The binder, an antibody Fv, covers a patch of a KaiB domain-containing protein from Bacteroidota. Across this surface runs a β-strand in which isoleucines mix with acidic residues, flanked by a helix and by loops that present a methionine and an arginine.

Target sequence: MDDSSDSSSTAKHKFLLFVSGMSVKSGRAIENLRLICDKYLTGNYEIEIIDISRDKEQAVIHQIIAIPTLIKTHPIPERIILGDLSDKEKVLRILNIS

Starting Fv: VH: QVQLQESGPGLVKPSETLSLTCTVSGFSVSRASWHWVRQAPGKGLEWLGVIDEDGRTTYNTPFTSRLTISVDTSKNQFSLKLSSVTAADTAVYYCARERFSYFDHWGQGTLVTVSS VL: EIVLTQSPDFQSVTPKEKVTITCRASQSVSWRLHWYQQKPDQSPKLLIKHALFLASGIPSRFSGSGSGTDFTLTINSLEAEDAATYYCQQGKDKRTTFGQGTKLEIK

Here is the predicted structure of the unmutated complex.
């Protein structure tokens, strides 16, 4: 059994991205998150998009007070970024991504 | 581990009511939107309707007079009834879970044939 | 009703080729455009969500692009197992719709 295959499946970054409808900031956040993940995490990530206009309960559960909001749930510790993720250097620093 | 399984009669006579049930395991039926989608032999996917977390239904326009979707939270199931069927209603019927606007889990599908 | 029009309807392709399938919406669906793969006698399988993001377990040779009204599914270096019918679906409205499908066959 090859240990390298297990490490790729267990090392994923996991994100929740909270958006609202079709706002410009929400669209920017989605695009910016994809670009960052593709460049620095190379297919080893999972992203869930949560539209609070269609799922308000999730905003309450996660205490979302602004949109867009990104939550990195894995690896621990959890990290939260507000806004459209346009400042790539800031995003990488907060998420602790080299 | 969310799983969806369609069940119901595979043969229905013309003019009668097609009745199917989708049994949901690993997830509460009250916590998502649940859809029925069908596919006639050799054809594309046709959306039929949805029941949301509040029990509200929305049906595809051609089916509004014939289609009923309902939920039974005690059995963790949702159901489809399509009345006054004809041969044109012969199809594979799928149930599907929707969260975040896409269908992330599908049942295996069940063929329903409308024939004398 | 939001109509999704896929192109082409059918394509016969050679393994290792790059394949592009398009989906055009009759009105903007923003990023709420999703792609599914369906092999014969199987349920549809989610490939790409929100126009851009691979679903869990989907090989990296699949990618999506576009927003608004014009969307593209790309298979970079086709494998034999990718022979299937592909559907786009819009999730902007409760009355969701599918494209008519694009069937890929191996030459």
């Amino acid at each position: 059994m090859d240990d390298s295959s297990d490490s790729s499946s267990t090392a994923k970054h996991k994100f929740l991205l909270f958006v609202s409808g079709m706002s410009v900031k929400s669209g920017r956040a989605i695009e910016n998150l994809r670009l960052i993940c593709d460049k620095y995490l190379t297919g080893n990530y999972e992203i869930e998009i949560i539209d609070i206009s269609r799922d308000k309960e999730q905003a309450v559960i996660h205490q979302i007070i602004a949109i867009p909001t990104l939550i990195k749930t894995h690896p621990i510790p959890e990290r939260i970024i507000l806004g459209d993720l346009s400042d790539k250097e800031k995003v990488l620093r907060i998420l602790n991504i080299s | 581990q969310v799983q969806l399984q369609e069940s119901g009669p595979g043969l229905v006579k013309p003019s009668e009511t097609l009745s199917l049930t989708c049994t949901v395991s690993g997830f509460s039926v009250s916590r998502a939107s649940w859809h029925w989608v069908r596919q006639a032999p050799g054809k594309g996917l046709e959306w039929l309707g949805v029941i949301d977390e509040d029990g509200r239904t929305t049906y595809n326009t051609p089916f509004t007079s014939r289609l009923t979707i309902s939920v039974d939270t005690s059995k963790n199931q949702f159901s489809l009834k399509l009345s006054s069927v004809t041969a044109a209603d012969t199809a594979v019927y799928y149930c599907a879970r929707e969260r975040f606007s896409y269908f992330d889990h599908w049942g295996q599908g069940t063929l329903v044939t409308v024939s004398s | 009703e939001i109509v999704l029009t896929q192109s082409p309807d059918f394509q016969s392709v050679t393994p290792k080729e790059k394949v592009t399938i398009t989906c055009r919406a009759s009105q903007s669906v923003s990023w709420r455009l999703h792609w599914y793969q369906q092999k014969p006698d199987q349920s549809p399988k989610l490939l790409i969500k929100h126009a851009l993001f691979l679903a869990s377990g989907i090989p990296s040779r699949f990618s999506g692009s576009g927003s608004g009204t014009d969307f593209t599914l790309t298979i970079n270096s086709l494998e034999a197992e990718d022979a299937a019918t592909y559907y786009c679906q819009q999730g902007k409205d409760k009355r969701t719709t599918f494209g008519q499908g694009t069937k890929l066959e191996i030459k």

Residues are numbered sequentially along each chain, not by an antibody scheme. The structures and binding effects described here may be plausible, but all are computed, not measured.

## Mutant 1: heavy-chain 100 and 101

Introduced into the heavy chain, F100M+S101I lowers the predicted affinity. In the starting design, Phe100 of CDR-H3 lies across the target's Glu48, Ile49 and Ile50, while its neighbour Ser101 only grazes target Arg54. The mutant cannot be placed reliably on the target. A flat ring may suit this strand better than a flexible methionine, though the bulkier isoleucine could equally be responsible.

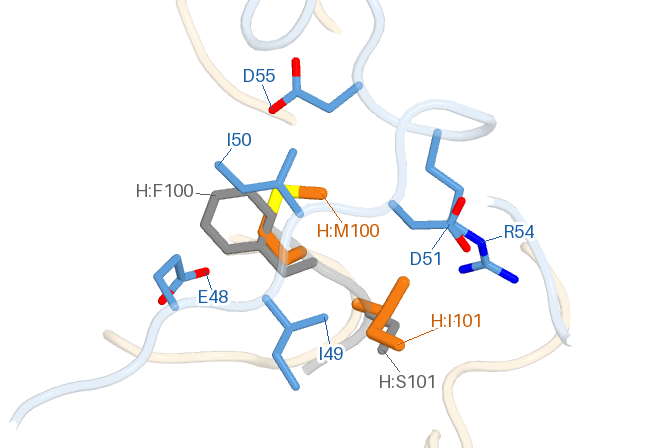
Heavy-chain F100M+S101I near target Glu48, Ile49, Ile50 and Arg54, with old side chains gray, new ones orange and target residues blue. Dashes in these pictures mark polar contacts in a single prediction; the text goes by what most predictions agree on, which may be fewer bonds.

## Mutant 2: heavy-chain 98

The heavy-chain E98W variant is predicted to be a weaker binder than the starting design. Glu98, in CDR-H3, forms a salt bridge with target Arg54. Tryptophan removes that charge and adds considerable bulk. Either could hurt, and the modelled complex is too uncertain to say which.

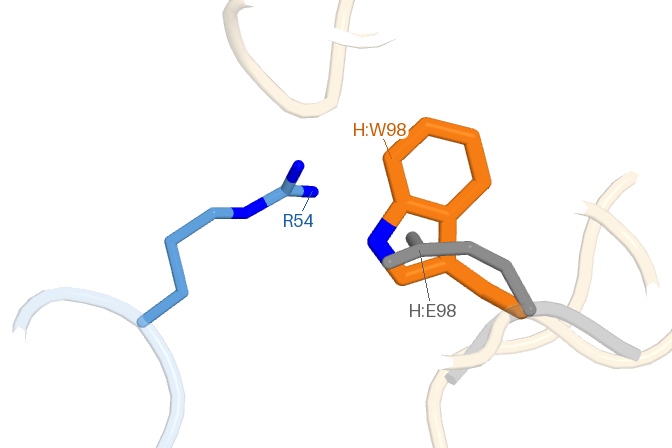
Heavy-chain E98W, laid onto the earlier design's pose, beside target Arg54.

## Mutant 3: heavy-chain 100, light-chain 53

For heavy-chain F100E + light-chain F53E, binding is expected to deteriorate. Light-chain Phe53, in CDR-L2, sits between the target's helix and strand, against Ile30, Arg34, Ile47 and Ile49, and heavy-chain Phe100 covers the adjoining stretch of strand. No dependable binding mode emerges for the mutant, plausibly because carboxylates are costly to bury against isoleucines. The starting design stays.

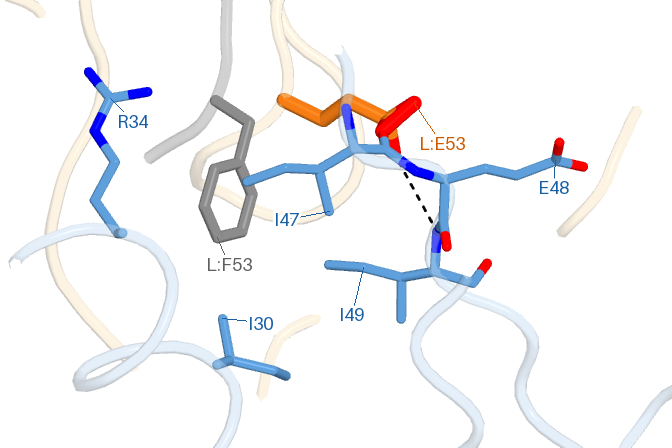
Light-chain F53E among target Ile30, Arg34, Ile47 and Ile49.

## Mutant 4: light-chain 30

After light-chain S30G, the predicted affinity is much higher. Ser30, in CDR-L1, rests against target Met22, whereas glycine hardly reaches it. The gains appear elsewhere: heavy-chain Tyr102 settles against target Glu48, light-chain His50 hydrogen-bonds to the same glutamate, and light-chain Arg32 leans on target Arg54. My reading is that losing the side chain, or freeing the backbone, lets the Fv seat more closely. This becomes the best design so far.

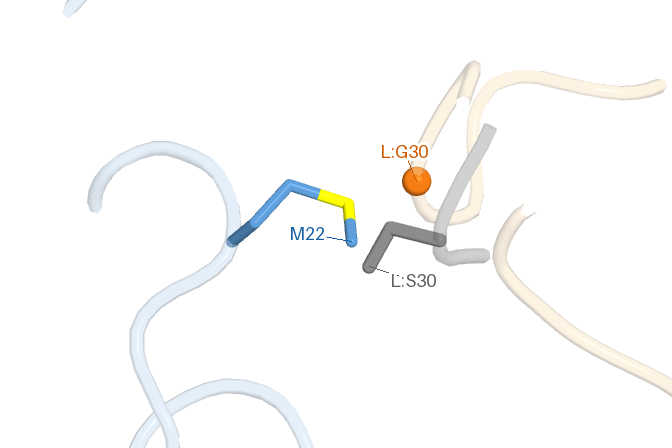
Light-chain S30G beside target Met22.

## Mutant 5: heavy-chain 100

Introduced into the heavy chain, F100Y leaves the computed affinity about the same. Both rings lie against target Glu48 and Ile50, so the extra hydroxyl seems to be tolerated without adding much. The hydrogen bond from light-chain His50 to target Glu48 disappears at no evident net cost. The S30G design remains the best so far.

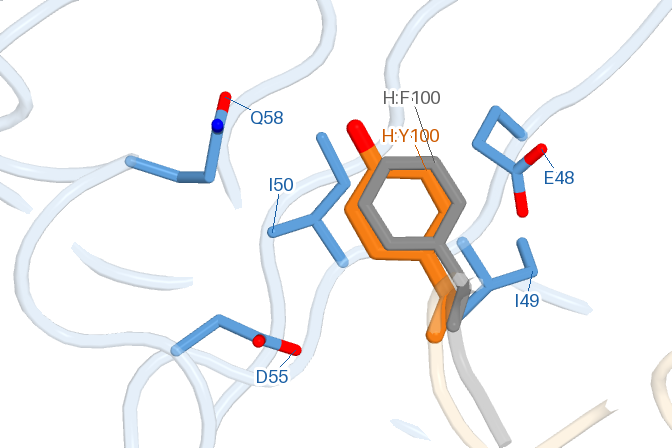
Heavy-chain F100Y with target Glu48, Ile49, Ile50, Asp55 and Gln58.

## Mutant 6: light-chain 32 and 53

The light-chain R32N+F53G variant is modelled as a weaker binder than the best design so far. Asparagine reduces the Arg32 salt bridge with target Asp51 to a hydrogen bond, and glycine gives up all of the Phe53 packing between the target's helix and strand. The Fv shifts: light-chain Trp31 and Ser67 gain contacts with the target's Gly21 backbone and Met22, respectively, while light-chain Lys49 and His50 lose their hydrogen bonds to the strand. I suspect the missing ring, but the two effects cannot be separated.

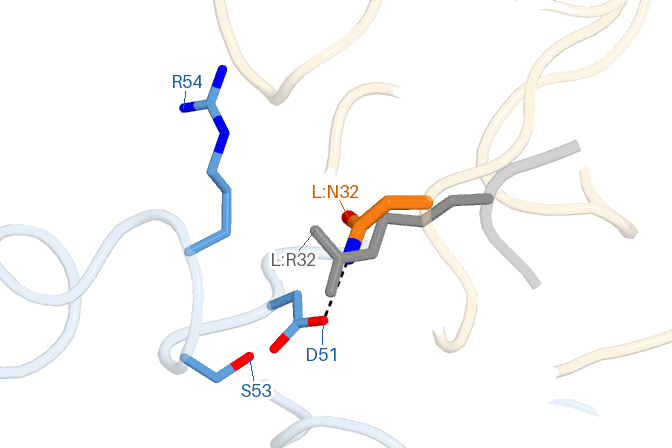
Light-chain R32N near target Asp51, Ser53 and Arg54.

## Mutant 7: light-chain 28

For light-chain S28K, predicted binding is essentially unchanged. Serine and lysine alike only brush target Met22. This CDR-L1 position lies at the rim, where a long charged side chain can presumably stay in solvent. The substitution is not kept.

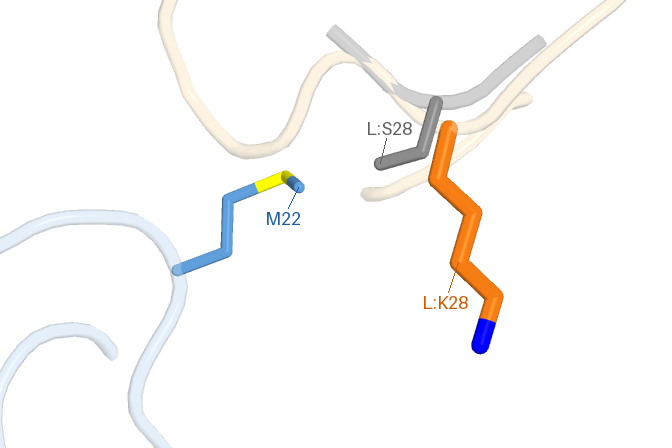
Light-chain S28K beside target Met22.

## Mutant 8: heavy-chain 100, light-chain 92

After heavy-chain F100Y + light-chain K92E, the computed affinity is higher. Lys92, in CDR-L3, only skims target Arg54, whereas Glu92 engages it through both a salt bridge and a backbone hydrogen bond. Heavy-chain Tyr100 keeps the ring's contacts with target Glu48 and Ile50. Meanwhile, heavy-chain Glu98 loses its bridge to Arg54, and light-chain His50 its hydrogen bond to Glu48. Since F100Y alone is neutral, the charge reversal is the likelier source of the gain, though the two may cooperate. Both are carried forward.

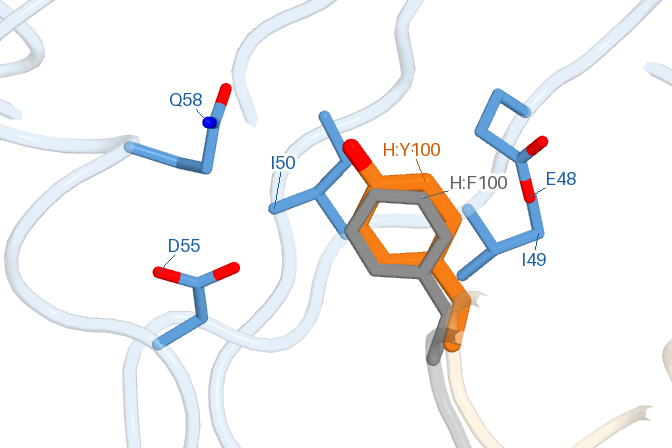
Heavy-chain F100Y beside target Glu48, Ile49, Ile50, Asp55 and Gln58.

## Mutant 9: light-chain 54 and 92

Introduced into the light chain, L54P+E92K compromises the predicted affinity. The restored Lys92 lies against target Met22, and both of the glutamate's bonds to target Arg54 are gone, which fits a preference for an acid here. Light-chain position 54 makes no lasting target contact as leucine or proline, although proline could disturb CDR-L2 indirectly.

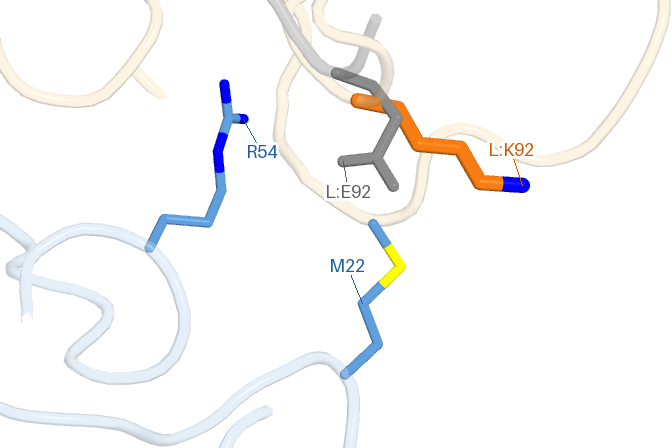
Light-chain E92K with target Met22 and Arg54.

## Mutant 10: light-chain 30 and 91

The light-chain G30W+G91W variant is predicted to bind far more weakly than the best design so far. Both indoles find partners on the target, Trp30 at Met22 and Trp91 at Arg54. However, the Fv moves, and the backbone hydrogen bonds from light-chain positions 91 and 92 to Arg54 are lost. One or both glycines probably allow a close approach that added bulk prevents.

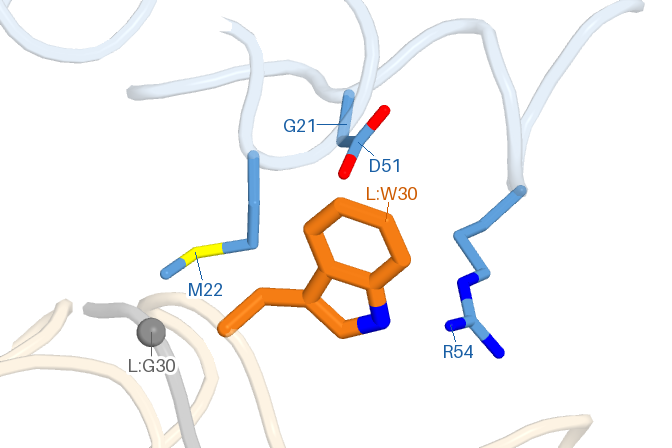
Light-chain G30W near target Gly21, Met22, Asp51 and Arg54.

## Mutant 11: light-chain 30 and 49

For light-chain G30A+K49V, binding is expected to deteriorate sharply. Lys49 is a framework residue, yet it holds the target strand through a hydrogen bond to the Ile47 backbone and a salt bridge with Glu48. A valine side chain can make neither, and even a methyl at light-chain position 30 may crowd target Met22. With no trustworthy model of this complex, either substitution could contribute.

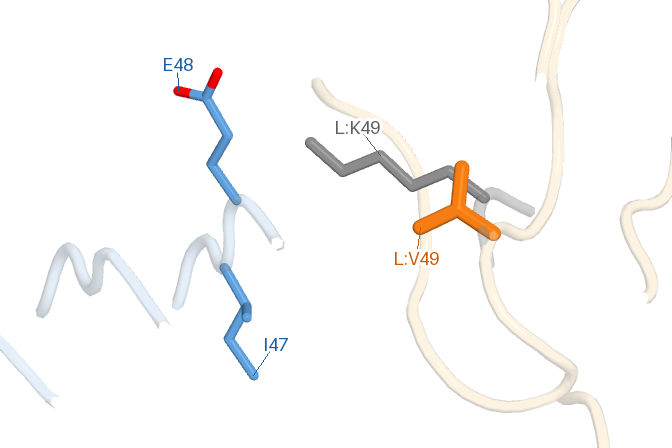
Light-chain K49V beside target Ile47 and Glu48.

## Mutant 12: heavy-chain 52, light-chain 32

After heavy-chain D52G + light-chain R32Y, the modelled affinity is higher. Arg32, in CDR-L1, bridges to target Asp51 but also brings a positive charge close to target Arg54. Tyrosine stays against both residues, hydrogen-bonds to Asp51 and reaches target Met22 as well. Less repulsion and broader packing may outweigh the lost salt bridge. Position 52, in CDR-H2, has no persistent target contact before or after, so any part it plays is unexplained. Both substitutions are kept.

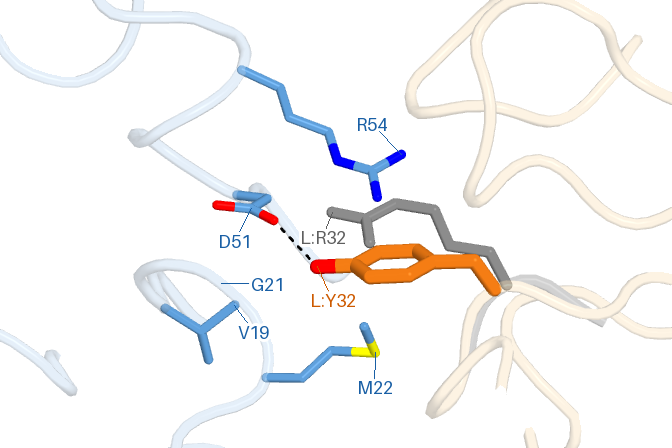
Light-chain R32Y among target Met22, Asp51 and Arg54.

## Mutant 13: heavy-chain 100, light-chain 32

Introduced together, heavy-chain Y100F + light-chain Y32R give a lower predicted affinity. Phenylalanine covers target Glu48 and Ile50 just as tyrosine does. The arginine regains its salt bridge with target Asp51, but loses the Met22 contact and again sits near Arg54. Heavy-chain Gly52 is still present and the ring exchange is neutral in mutant 5, so this supports a real contribution from light-chain Tyr32.

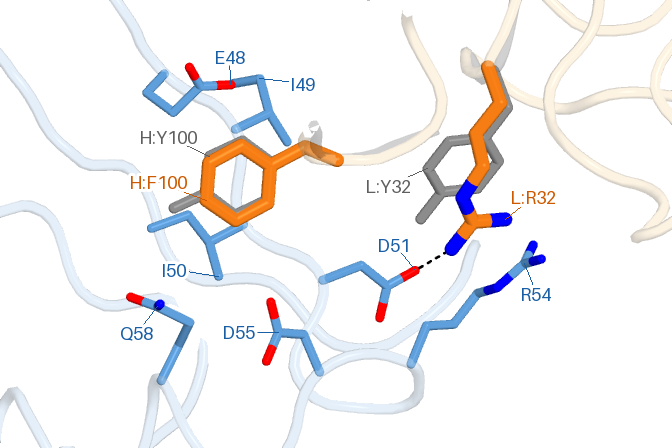
Light-chain Y32R + heavy-chain Y100F with target Glu48, Ile50, Asp51 and Arg54.

## Mutant 14: light-chain 52 and 56

The light-chain L52V+S56D variant is computed to be a much weaker binder than the best design so far. In CDR-L2, valine still touches target Arg34 as leucine does, but the backbone hydrogen bond from light-chain Gly64 to that arginine is lost. Light-chain Ser56 hydrogen-bonds to target Glu46, whereas aspartate puts a like charge beside it, despite finding a salt bridge with target Lys12. Repulsion and a disturbed Arg34 are both reasonable explanations.

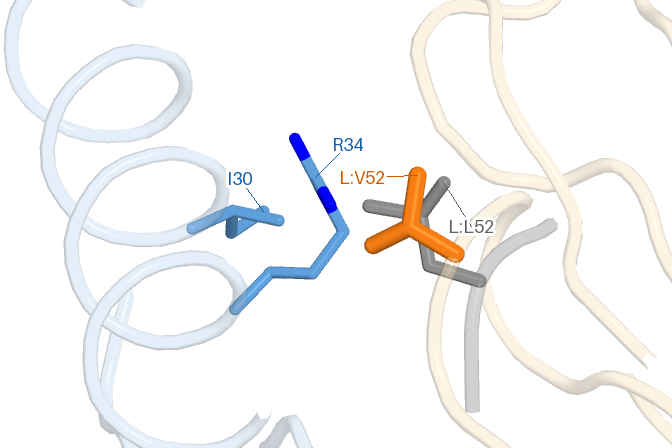
Light-chain L52V beside target Ile30 and Arg34.

## Mutant 15: heavy-chain 105

For heavy-chain H105Y, modelled binding stays about where it is. Neither histidine nor tyrosine engages the target consistently from this position at the end of CDR-H3, which probably explains the indifference. His105 is retained.

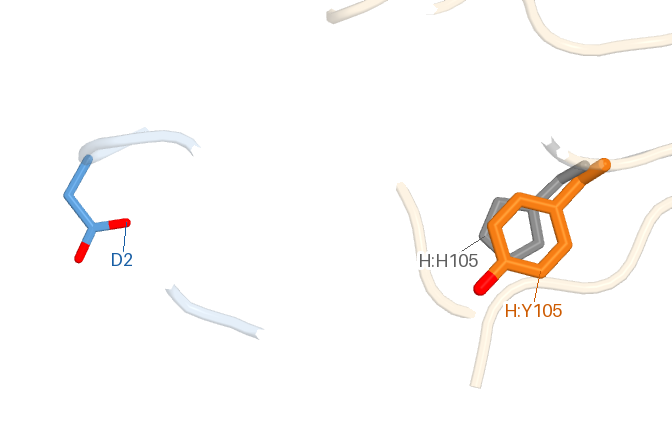
Heavy-chain H105Y shown with target Asp2.

## Mutant 16: heavy-chain 102

After heavy-chain Y102H, the predicted affinity is about the same. Tyr102, in CDR-H3, both lies against target Glu48 and hydrogen-bonds to it. Histidine keeps only the hydrogen bond, suggesting that the donor matters more than the extra packing. The tyrosine stays.

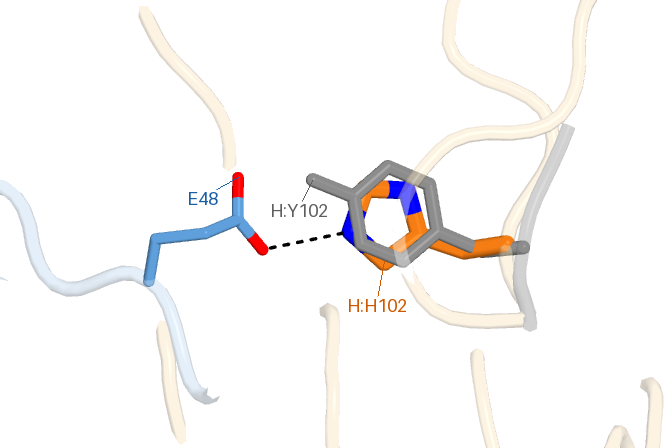
Heavy-chain Y102H beside target Glu48.

## Mutant 17: heavy-chain 105, light-chain 50

Introduced into the binder, heavy-chain H105R + light-chain H50E severely compromises the computed affinity. His50, in CDR-L2, rests on target Ile49, while heavy-chain His105 has no regular partner on the target. The mutant finds no convincing orientation. A glutamate facing an isoleucine, close to target Glu48, looks unfavorable, though an effect of the arginine cannot be excluded.

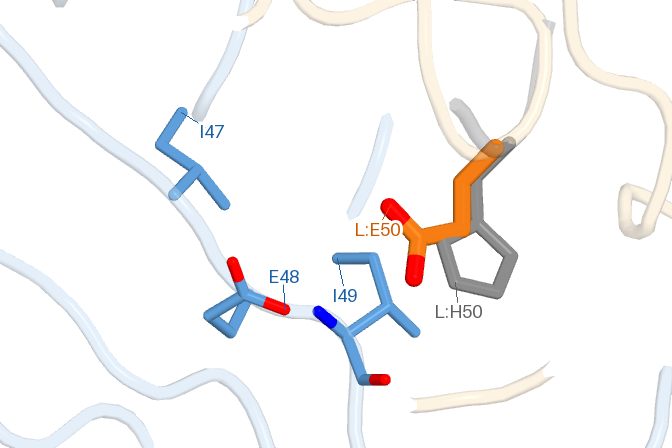
Light-chain H50E near target Ile47, Glu48 and Ile49.

## Mutant 18: heavy-chain 100, light-chain 31

The heavy-chain Y100F + light-chain W31A variant is predicted to bind far more weakly than the best design so far. Trp31, in CDR-L1, lies on the target helix at Gly27 and Ile30, where the glycine leaves room for a broad ring. Alanine loses the helix and touches target Met22 instead. Heavy-chain Phe100 keeps target Glu48 and Ile50 and adds Gln58. Given the neutral ring exchange in mutant 5, the missing indole is the likely cause.

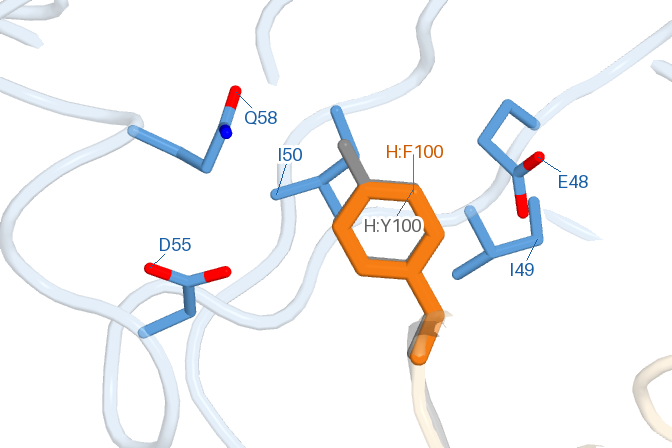
Heavy-chain Y100F with target Glu48, Ile50 and Gln58.

## The best design and what the target wants

The best design overall is mutant 12, predicted to bind far better than the start. It carries heavy-chain D52G+F100Y and light-chain S30G+R32Y+K92E.

Final Fv: VH: QVQLQESGPGLVKPSETLSLTCTVSGFSVSRASWHWVRQAPGKGLEWLGVIGEDGRTTYNTPFTSRLTISVDTSKNQFSLKLSSVTAADTAVYYCARERYSYFDHWGQGTLVTVSS VL: EIVLTQSPDFQSVTPKEKVTITCRASQSVGWYLHWYQQKPDQSPKLLIKHALFLASGIPSRFSGSGSGTDFTLTINSLEAEDAATYYCQQGEDKRTTFGQGTKLEIK

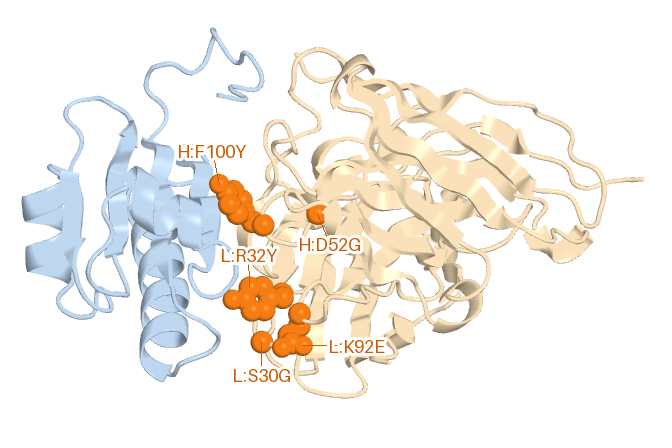
The whole final complex, with the target pale blue, the binder pale orange and the side chains that differ from the start as orange spheres.

The predictions favor an interface carried mostly by the light chain, with aromatic rings over the target's isoleucines: light-chain Trp31 on the helix, light-chain Phe53 between helix and strand, light-chain His50 on Ile49, and phenylalanine or tyrosine at heavy-chain position 100 on Ile50.

Around these rings, they favor a suitable partner for each target charge. Glu48 takes light-chain Lys49 and a donor, tyrosine or histidine, at heavy-chain position 102. Glu46 takes light-chain Ser56, and Arg34 takes light-chain Leu52 and the Gly64 backbone. Where target Asp51 and Arg54 lie together, neutral light-chain Tyr32 suits both, while light-chain Glu92 pairs with the arginine.

The predictions disfavor shrinking the light-chain rings, removing light-chain Lys49 or heavy-chain Glu98, placing acids against the target strand or bases beside Arg54, and adding bulk at light-chain Gly30 and Gly91. Most of these preferences are inferred from paired substitutions. The one large predicted gain traceable to a single substitution comes from removing a side chain, at light-chain position 30.